Mutating a minibinder against a transporter substrate-binding protein

The target was a transporter substrate-binding domain-containing protein from Pseudomonadota.

Target sequence: MRKRTFLGLLGVSAAAMAVSLPPAQAQAPCGTTALDEVKKRGVLRAGVRQDVPGFGSVDEKGRIVGFDVDIAVELARRLGVESELAPVTAATRIPLLQQGRIDLIAATITHYRERDKVIDFSVGYFWTGQKLMVKKDSSIKSLADMAGKRAGTTAGALALQNLAKAQPKAVGQTFEGYPEAFLAMQRGLVDAVVADVIILAGLRANSPKPDDYVIIGDSLGGGDYAIGVRENDSKWRDAINFALQDMWKDGNWDRIFDRWVGPTSALKLTKEEIGFKMEVWD

Starting minibinder: MRRKMEVEVFPFRRPGDPEERYGVLVTFRSEDGTPYTAFLETPRRAGAPLDPEIEAALRAYAEENREELYRRVLRGVEAWERARREAAAS

Here is the predicted structure of the unmutated complex.
């Protein structure tokens, strides 16, 4: 009969979630932390993006590169293990972590309450706000102008919820990734892209004509990018926090920033302009 | 959501990608006329001007994938409507 069995097929999109990922291991015995699992295995499986220029994207040699990738690789180095990069999307990153297919998320994931209910987070390692990007000749100058207009973003992105809250008369539309949302705007199929500011900056900087686009308006919301980890594993979260804080203190964070965001990168921003400062405990 | 599918075929280049490829955007309209799009990328390299025979083949390919594209659009609509409901419930 007309059962929701086919929705169950959609809910078992495990085949799609398994693409390009290493085989999942069984859950560890009770009382074991991901820290122990990772050290025993000798490999950190990090979920990273492929669709975010500057943070997680594919270079001309087919390698996954970016700010988040360098953070993940450095985390592995400090743990004394190899790194294995697992591609994730905004929609797949949390399920894959919960299923044990990855050990952490280093994938432009903003820490906020609803996510914290289902996974845990490290200290923030980058700040993000969320804004709109439009063509420079657009009549859209502010969030109020988005009433009746269309904004593209990616499925699973926080920006979709923040837009709905801030301008419910807009029409949010999701795409498989940010390049497709950006293309849709370039072709006039949506009026704006809504995303983390740093993602918008990366899309613009890597376009043929960056000056054709402007990032506008007040922040729609946001928070820190943080490393996502499974719930109820405080030893794992602590290990990640201490490694991140050590990177901040010993200059490695600054080197990663300079490479991907700083004045010599495609983005040409300064730490002062970003205004991020990691929370460090002594 | 209406079932009529509007198709556009065009050159497509991802930011930072040296390759220009064919892209296919399809549009379905809701009952109030609001357009919703889905993207169907192919690996086929594009030249300028676009080859009419390749364009016709890509339009046929979009038609072969109509049901998947329609469901993809519906998932996007559901995601947006869910986001609005969650925003209103707070």
């Amino acid at each position: 009969m007309r059962k929701r069995t086919f929705l169950g097929l959609l809910g078992v999109s495990a085949a799609a979630m398994a693409v390009s990922l290493p085989p999942a291991q069984a859950q560890a015995p009770c009382g074991t932390t991901a820290l122990d699992e990772v050290k025993k295995r000798g490999v950190l499986r990090a979920g990273v993006r492929q669709d975010v220029p500057g943070f997680g994207s594919v270079d001309e040699k087919g390698r996954i590169v970016g700010f988040d990738v360098d953070i993940a690789v450095e985390l592995a180095r400090r743990l004394g293990v190899e790194s294995e990069l697992a591609p994730v999307t905004a929609a797949t990153r949390i399920p894959l972590l919960q299923q044990g297919r990855i050990d952490l998320i280093a994938a432009t994931i903003t820490h906020y309450r609803e996510r914290d209910k289902v996974i845990d987070f490290s200290v923030g390692y980058f700040w993000t706000g969320q804004k709109l990007m439009v063509k420079k000749d657009s009549s859209i100058k502010s969030l109020a102008d988005m009433a009746g207009k269309r904004a593209g973003t990616t499925a699973g992105a926080l920006a979709l919820q923040n837009l709905a809250k801030a301008q419910p008369k807009a029409v949010g539309q999701t795409f498989e990734g940010y390049p497709e949302a950006f293309l849709a705007m370039q072709r006039g199929l949506v009026d704006a892209v809504v995303a983390d500011v740093i993602i918008l900056a990366g899309l613009r900087a890597n376009s043929p004509k960056p000056d054709d686009y402007v990032i506008i308006g007040d922040s729609l919301g946001g928070g820190d990018y943080a490393i996502g980890v499974r719930e109820n594993d405080s030893k794992w979260r602590d290990a990640i926090n201490f490694a991140l804080q050590d990177m901040w203190k010993d200059g490695n964070w600054d080197r990663i920033f300079d490479r991907w965001v700083g004045p010599t990168s495609a983005l040409k921003l300064t730490k002062e302009e970003i205004g991020f400062k990691m929370e460090v405990w002594d | 959501m209406r079932r009529k599918m509007e198709v556009e075929v065009f050159p497509f280049r991802r930011p930072g990608d040296p390759e220009e490829r064919y892209g296919v955007l399809v549009t379905f309209r809701s009952e109030d006329g609001t357009p919703y799009t889905a993207f169907l990328e192919t690996p086929r390299r594009a030249g300028a001007p676009l080859d009419p025979e390749i364009e016709a083949a890509l339009r046929a390919y979009a038609e072969e994938n109509r049901e998947e594209l329609y469901r993809r659009v519906l998932r996007g609509v559901e995601a947006w409507e869910r986001a609005r409901r969650e925003a209103a419930a707070s």

All structures and outcomes here came from a structure prediction model rather than from measurement, and real binding may differ.

1. Phe12Ile, in the binder's first strand, left the mutant about as likely to bind, by the model, as the starting design, which remained the template. Both side chains rested against the target's Leu183, suggesting that this hydrophobic contact did not need an aromatic ring.

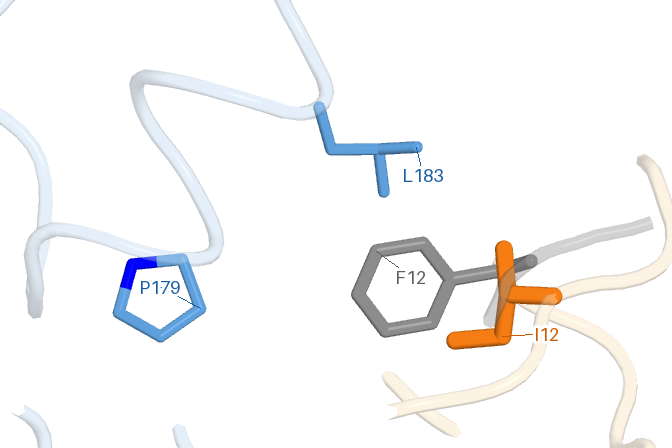
Phe12Ile, with the old side chain in gray, the new one in orange, and the target's Pro179 and Leu183 in blue. Each close-up shows one of several predicted models, with close polar atoms joined by dashes; the text follows the consensus of the predictions, so the two can differ.

2. Glu86Pro, in the binder's helix, made binding less likely in the prediction and was dropped. The glutamate had no consistent contact with the target, yet the mutant could not be placed reliably. Proline lacks the backbone NH that helices use for hydrogen bonding, so it may have disturbed the neighboring interface residues.

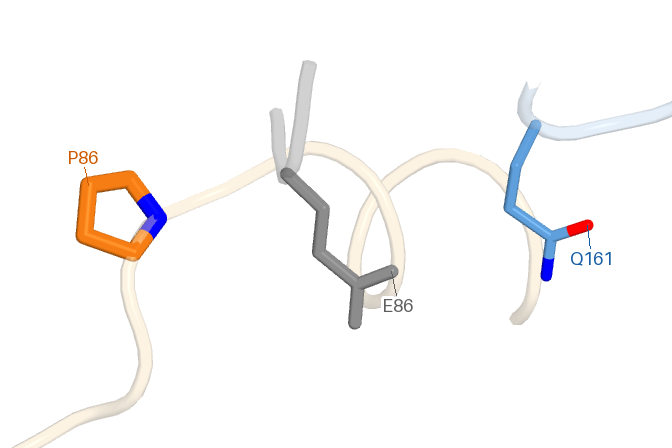
Glu86Pro laid onto the template's pose, with the target's Gln161.

3. Pro35Glu and Phe39Met, both in the third strand, gave a mutant that the model judged less likely to bind. In the template, which was retained, the proline lay against the target's Arg150 and the phenylalanine against its Glu180. A glutamate might have paired with that arginine, but the mutant's placement was uncertain, and neither mutation could be blamed individually.

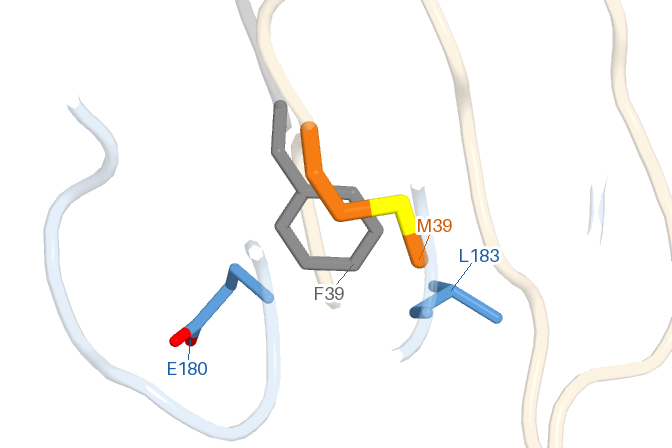
Phe39Met superimposed on the template's pose, beside the target's Glu180 and Leu183.

4. Thr37Tyr with Trp80Tyr lowered the modelled likelihood of binding, and neither was kept. The threonine had touched the target's Leu189, while the tryptophan covered a largely nonpolar target patch formed by Leu160, Leu163, Ala164, Ala170, Val171 and Gly172. No dependable arrangement emerged for the mutant. Crowding at binder position 37 and poorer coverage at position 80 were both plausible causes.

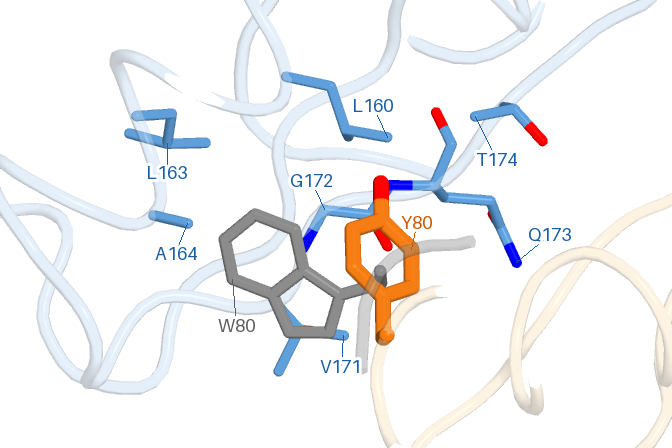
Trp80Tyr laid onto the template's pose, among target residues including Leu160, Leu163, Ala164 and Val171.

5. Tyr36Lys, in the third strand, was predicted to be less likely to bind and was set aside. The tyrosine had leaned on the target's Val171, whereas the lysine mutant had no clear position on the target. A flexible, charged chain was probably a poor substitute for a flat ring on this target strand.

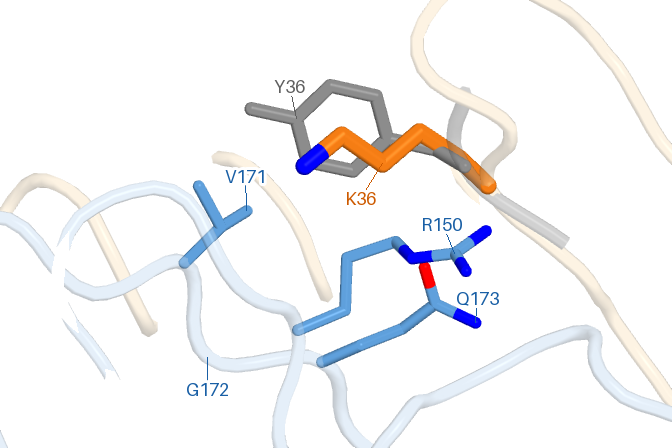
Tyr36Lys near the target's Arg150, Val171, Gly172 and Gln173.

6. Ala79Leu and Trp80Leu together made little difference to the predicted chance of binding, so the template stood. The binder sat differently, however. Its Ala79 had only grazed the target's Leu160, but Leu79 met the target's Glu180 and Leu183, and binder Leu80 lay against the target's Gln50, away from the tryptophan's patch. The similar outcome therefore did not show that leucine could do the tryptophan's job.

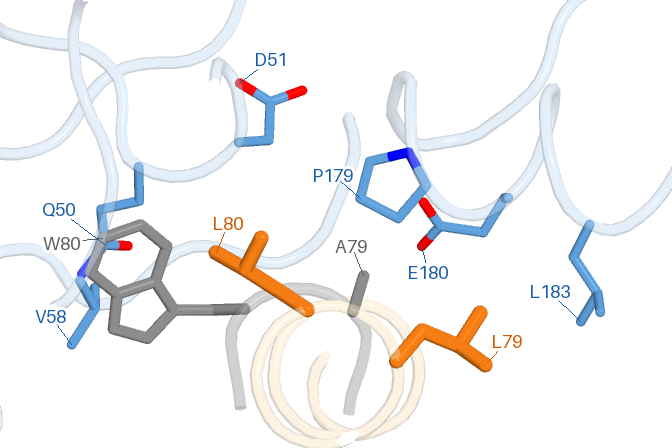
Trp80Leu and Ala79Leu, with the old binder laid onto the new pose near target residues including Gln50, Glu180 and Leu183.

7. Pro15Leu, in a binder loop, was about as likely to bind as the template, by the model, and was not adopted. Leucine kept the proline's contacts with the target's Pro179 and Asn206 and also reached its Pro53. Elsewhere, binder Thr37 gained a backbone hydrogen bond to the target's Gln173. These additions brought no evident benefit.

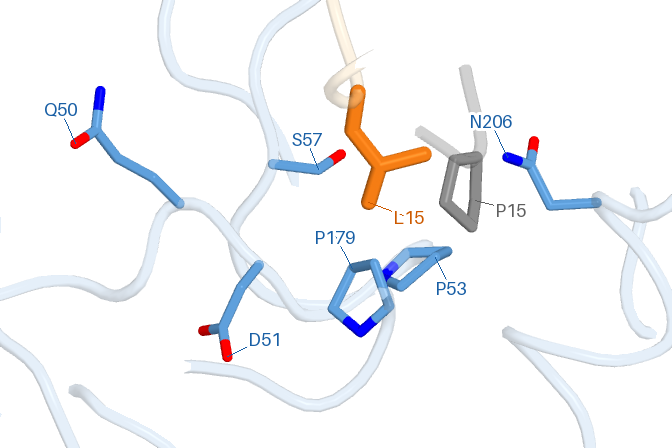
Pro15Leu, with the old binder laid onto the new pose near target residues including Pro53, Pro179 and Asn206.

8. Tyr36Trp with Ala79Glu made the design more likely to bind, by the model, and this mutant became the template. The larger ring kept the contact with the target's Val171 and extended to its Gln173. Where alanine had hardly reached the target, glutamate lay against target Ala155 and Leu160 and hydrogen-bonded to the backbone of target Gly156. Binder Thr37 also gained its backbone bond to the target's Gln173. Broader packing and a polar anchor may both have helped, but their contributions were not separated.

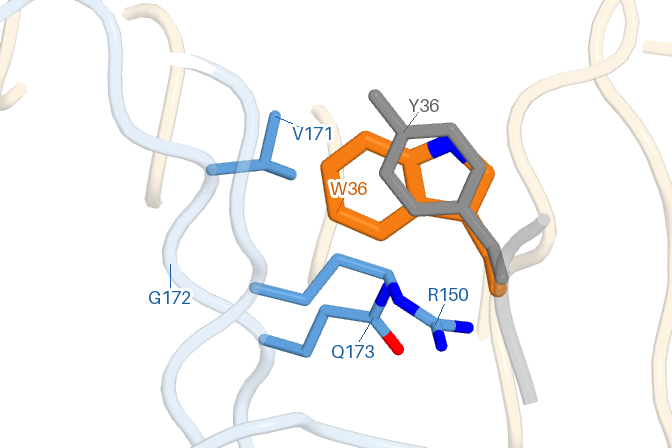
Tyr36Trp alongside the target's Arg150, Val171, Gly172 and Gln173.

9. Trp36His and Trp80Phe produced a mutant far less likely to bind in the prediction, and both tryptophans stayed. Binder Trp36 had covered the target's Val171 and Gln173, and Trp80 the adjoining nonpolar patch. With both rings smaller, the model found no convincing placement. Lost packing surface was a likely cause, though this pair alone could not show which position mattered more.

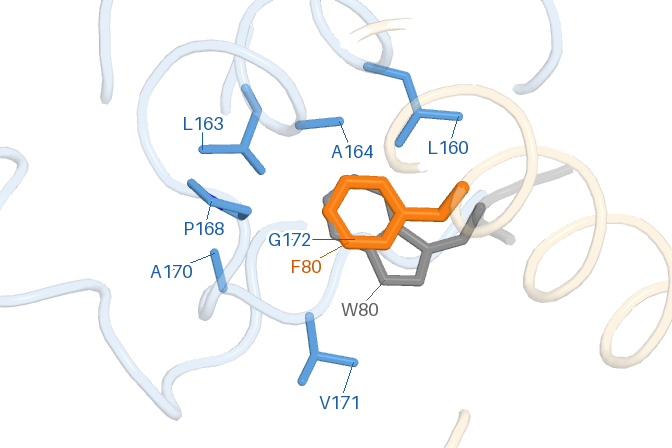
Trp80Phe from the double mutant, with target residues including Leu160, Leu163, Ala164 and Val171.

10. Arg84Leu, in the helix, raised the predicted likelihood of binding and was carried into the template. Arginine had only brushed the target's Ala164 and Pro168, while leucine settled against both. A compact hydrophobic side chain presumably suited these nonpolar residues better than a long, charged one, extending the packing a helical turn beyond binder Trp80.

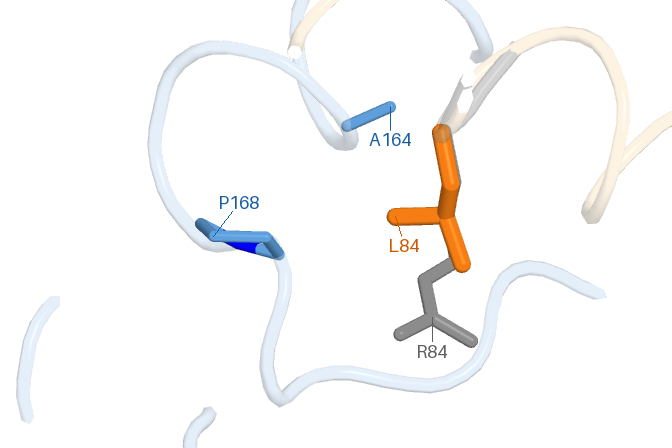
Arg84Leu next to the target's Ala164 and Pro168.

11. Trp80Phe on its own left the design far less likely to bind, according to the model, and was rejected. Phenylalanine still touched the target's Leu160, Ala164, Ala170, Val171 and Gly172, but no longer reached its Leu163. In this orientation of the binder, the patch seemed to need the full reach of tryptophan's double ring. That could also account for much of the loss in mutant 9.

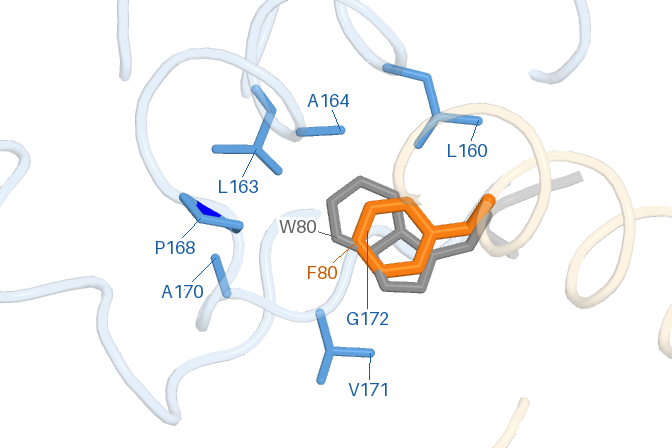
Trp80Phe alone, with target residues including Leu160, Leu163, Ala164 and Ala170.

12. Arg14Val combined with Ala87Asn made predicted binding far less likely, so the template was unchanged. Valine gave up the arginine's salt bridge to the target's Glu180 and found no lasting contact, while neighboring binder Pro15 came away from the target's Pro53 and Pro179. Asparagine kept the alanine's contact with target Lys165, lost target Ala164 and hydrogen-bonded to the backbone of target Gln161. A loosened loop was a reasonable explanation, but the helix mutation could also have contributed.

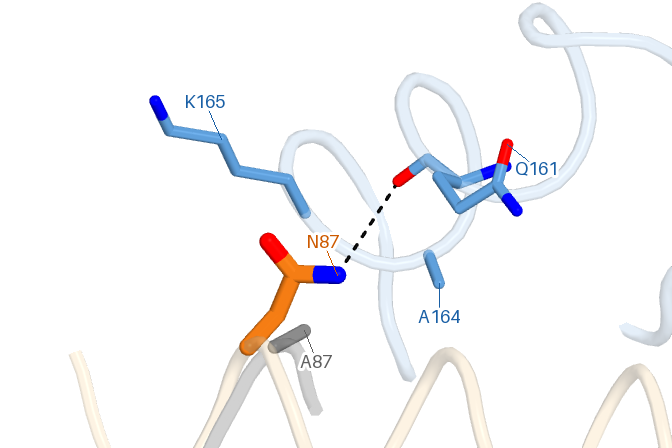
Ala87Asn with the target's Gln161, Ala164 and Lys165.

13. Phe10Thr, in the first strand, was far more likely to bind, by the model, and became the new template. In the preceding template, phenylalanine had contacted the target's Leu183; threonine touched both that residue and target Arg187. Binder Glu8 also came against that arginine, and binder Phe12 against the target's Pro179. Threonine is small and well suited to strands, and removing the bulky ring may have let the whole strand fit more closely against the target helix.

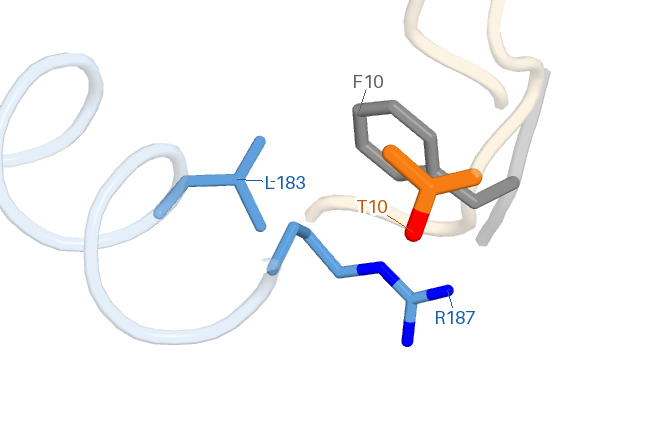
Phe10Thr beside the target's Leu183 and Arg187.

14. Glu79Arg reduced the computed chance of binding, and the glutamate was retained. Arginine still touched the target's Ala155 and made a hydrogen bond to its Thr174, but lost the contact with its Leu160 and the bond to its Gly156. Elsewhere, binder Leu25 lost contact with target Ala184, and binder Arg72 lost its salt bridge to target Glu176. The longer, oppositely charged side chain may have shifted the surrounding interface.

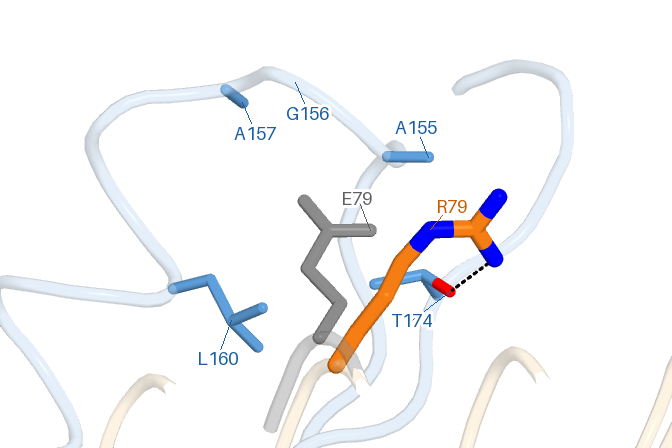
Glu79Arg among target residues including Ala155, Gly156, Leu160 and Thr174.

15. Arg72Lys, in the helix, left the modelled likelihood of binding essentially unchanged and was not carried forward. Lysine preserved the salt bridge to the target's Glu176 without the arginine's additional packing, suggesting that either positive side chain could serve here.

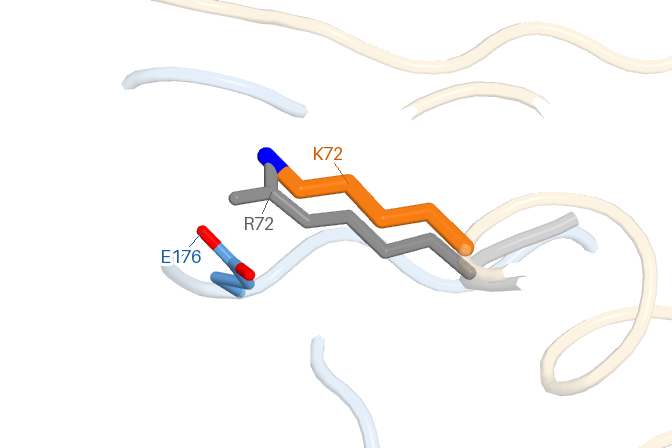
Arg72Lys with the target's Glu176.

16. Leu25Glu, in the second strand, was less likely to bind in the model's estimate and was discarded. Leucine had nestled against the target's Leu183, Ala184, Arg187 and Leu189. Glutamate formed a salt bridge with that arginine but lost target Leu183 and Ala184. Binder Thr10 gained a hydrogen bond to the same arginine while losing target Leu183, and binder Glu8 stopped packing against the arginine. The new polar interactions apparently did not repay the lost hydrophobic contact.

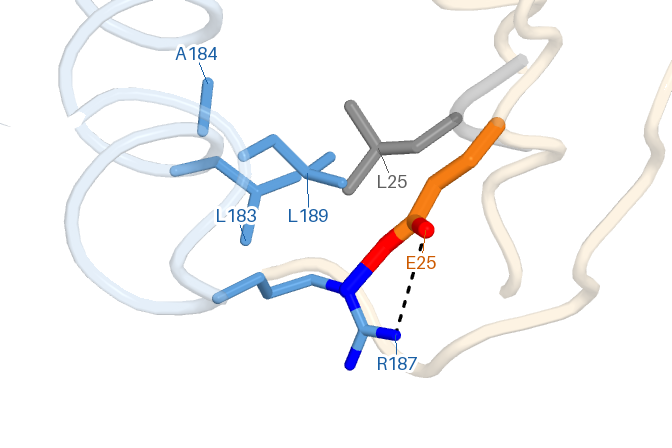
Leu25Glu facing the target's Leu183, Ala184, Arg187 and Leu189.

17. Gly16Asn, in the loop after the first strand, was predicted to be about as likely to bind as the template, which stayed in place. Glycine had skimmed the target's Val58, Asp59 and Glu60. Asparagine hydrogen-bonded to the target's Ser57 and Asn206, with a backbone bond to the latter as well. The contacts did not explain why this brought no gain.

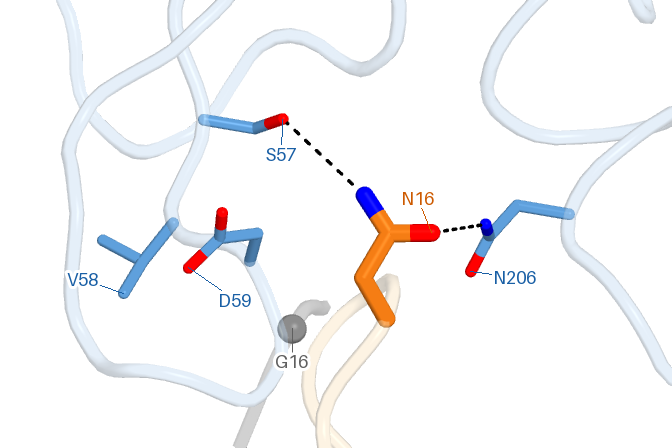
Gly16Asn near the target's Ser57, Val58, Asp59 and Asn206.

The best design overall was mutant 13, carrying Phe10Thr, Tyr36Trp, Ala79Glu and Arg84Leu. By the model, it was far more likely to bind than the starting design, and its interface was predicted with confidence.

Final sequence: MRRKMEVEVTPFRRPGDPEERYGVLVTFRSEDGTPWTAFLETPRRAGAPLDPEIEAALRAYAEENREELYRRVLRGVEEWERALREAAAS

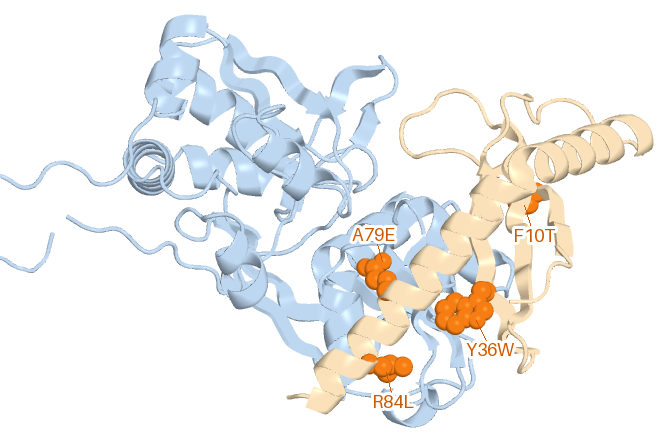
The whole final complex, with the target in pale blue, the binder in pale orange and the side chains that differ from the start as orange spheres.

The predictions favored a binder helix that covered the target's nonpolar patch around Leu160, Leu163 and Ala164, with tryptophan at binder position 80 and leucine at 84 extending the coverage to target Pro168. They also favored, as a pair, tryptophan at 36 over the target's Val171 and Gln173 and glutamate at 79 bonding to the backbone of its Gly156. Against the target helix bearing Leu183 and Arg187, the preferred binder had a small threonine at 10, a hydrophobic leucine at 25 and either phenylalanine or isoleucine at 12. The best design also had backbone hydrogen bonds from positions 35 and 37 to target Gln173, and positive side chains at 14 and 72 opposite target Glu180 and Glu176, respectively.

The predictions argued against a smaller ring at binder position 80, a bulky ring at 10, lysine at 36, glutamate at 25, arginine at 79 and proline in the helix at 86. An extra hydrogen bond or salt bridge was not enough to make predicted binding more likely, particularly when it came at the cost of nonpolar packing.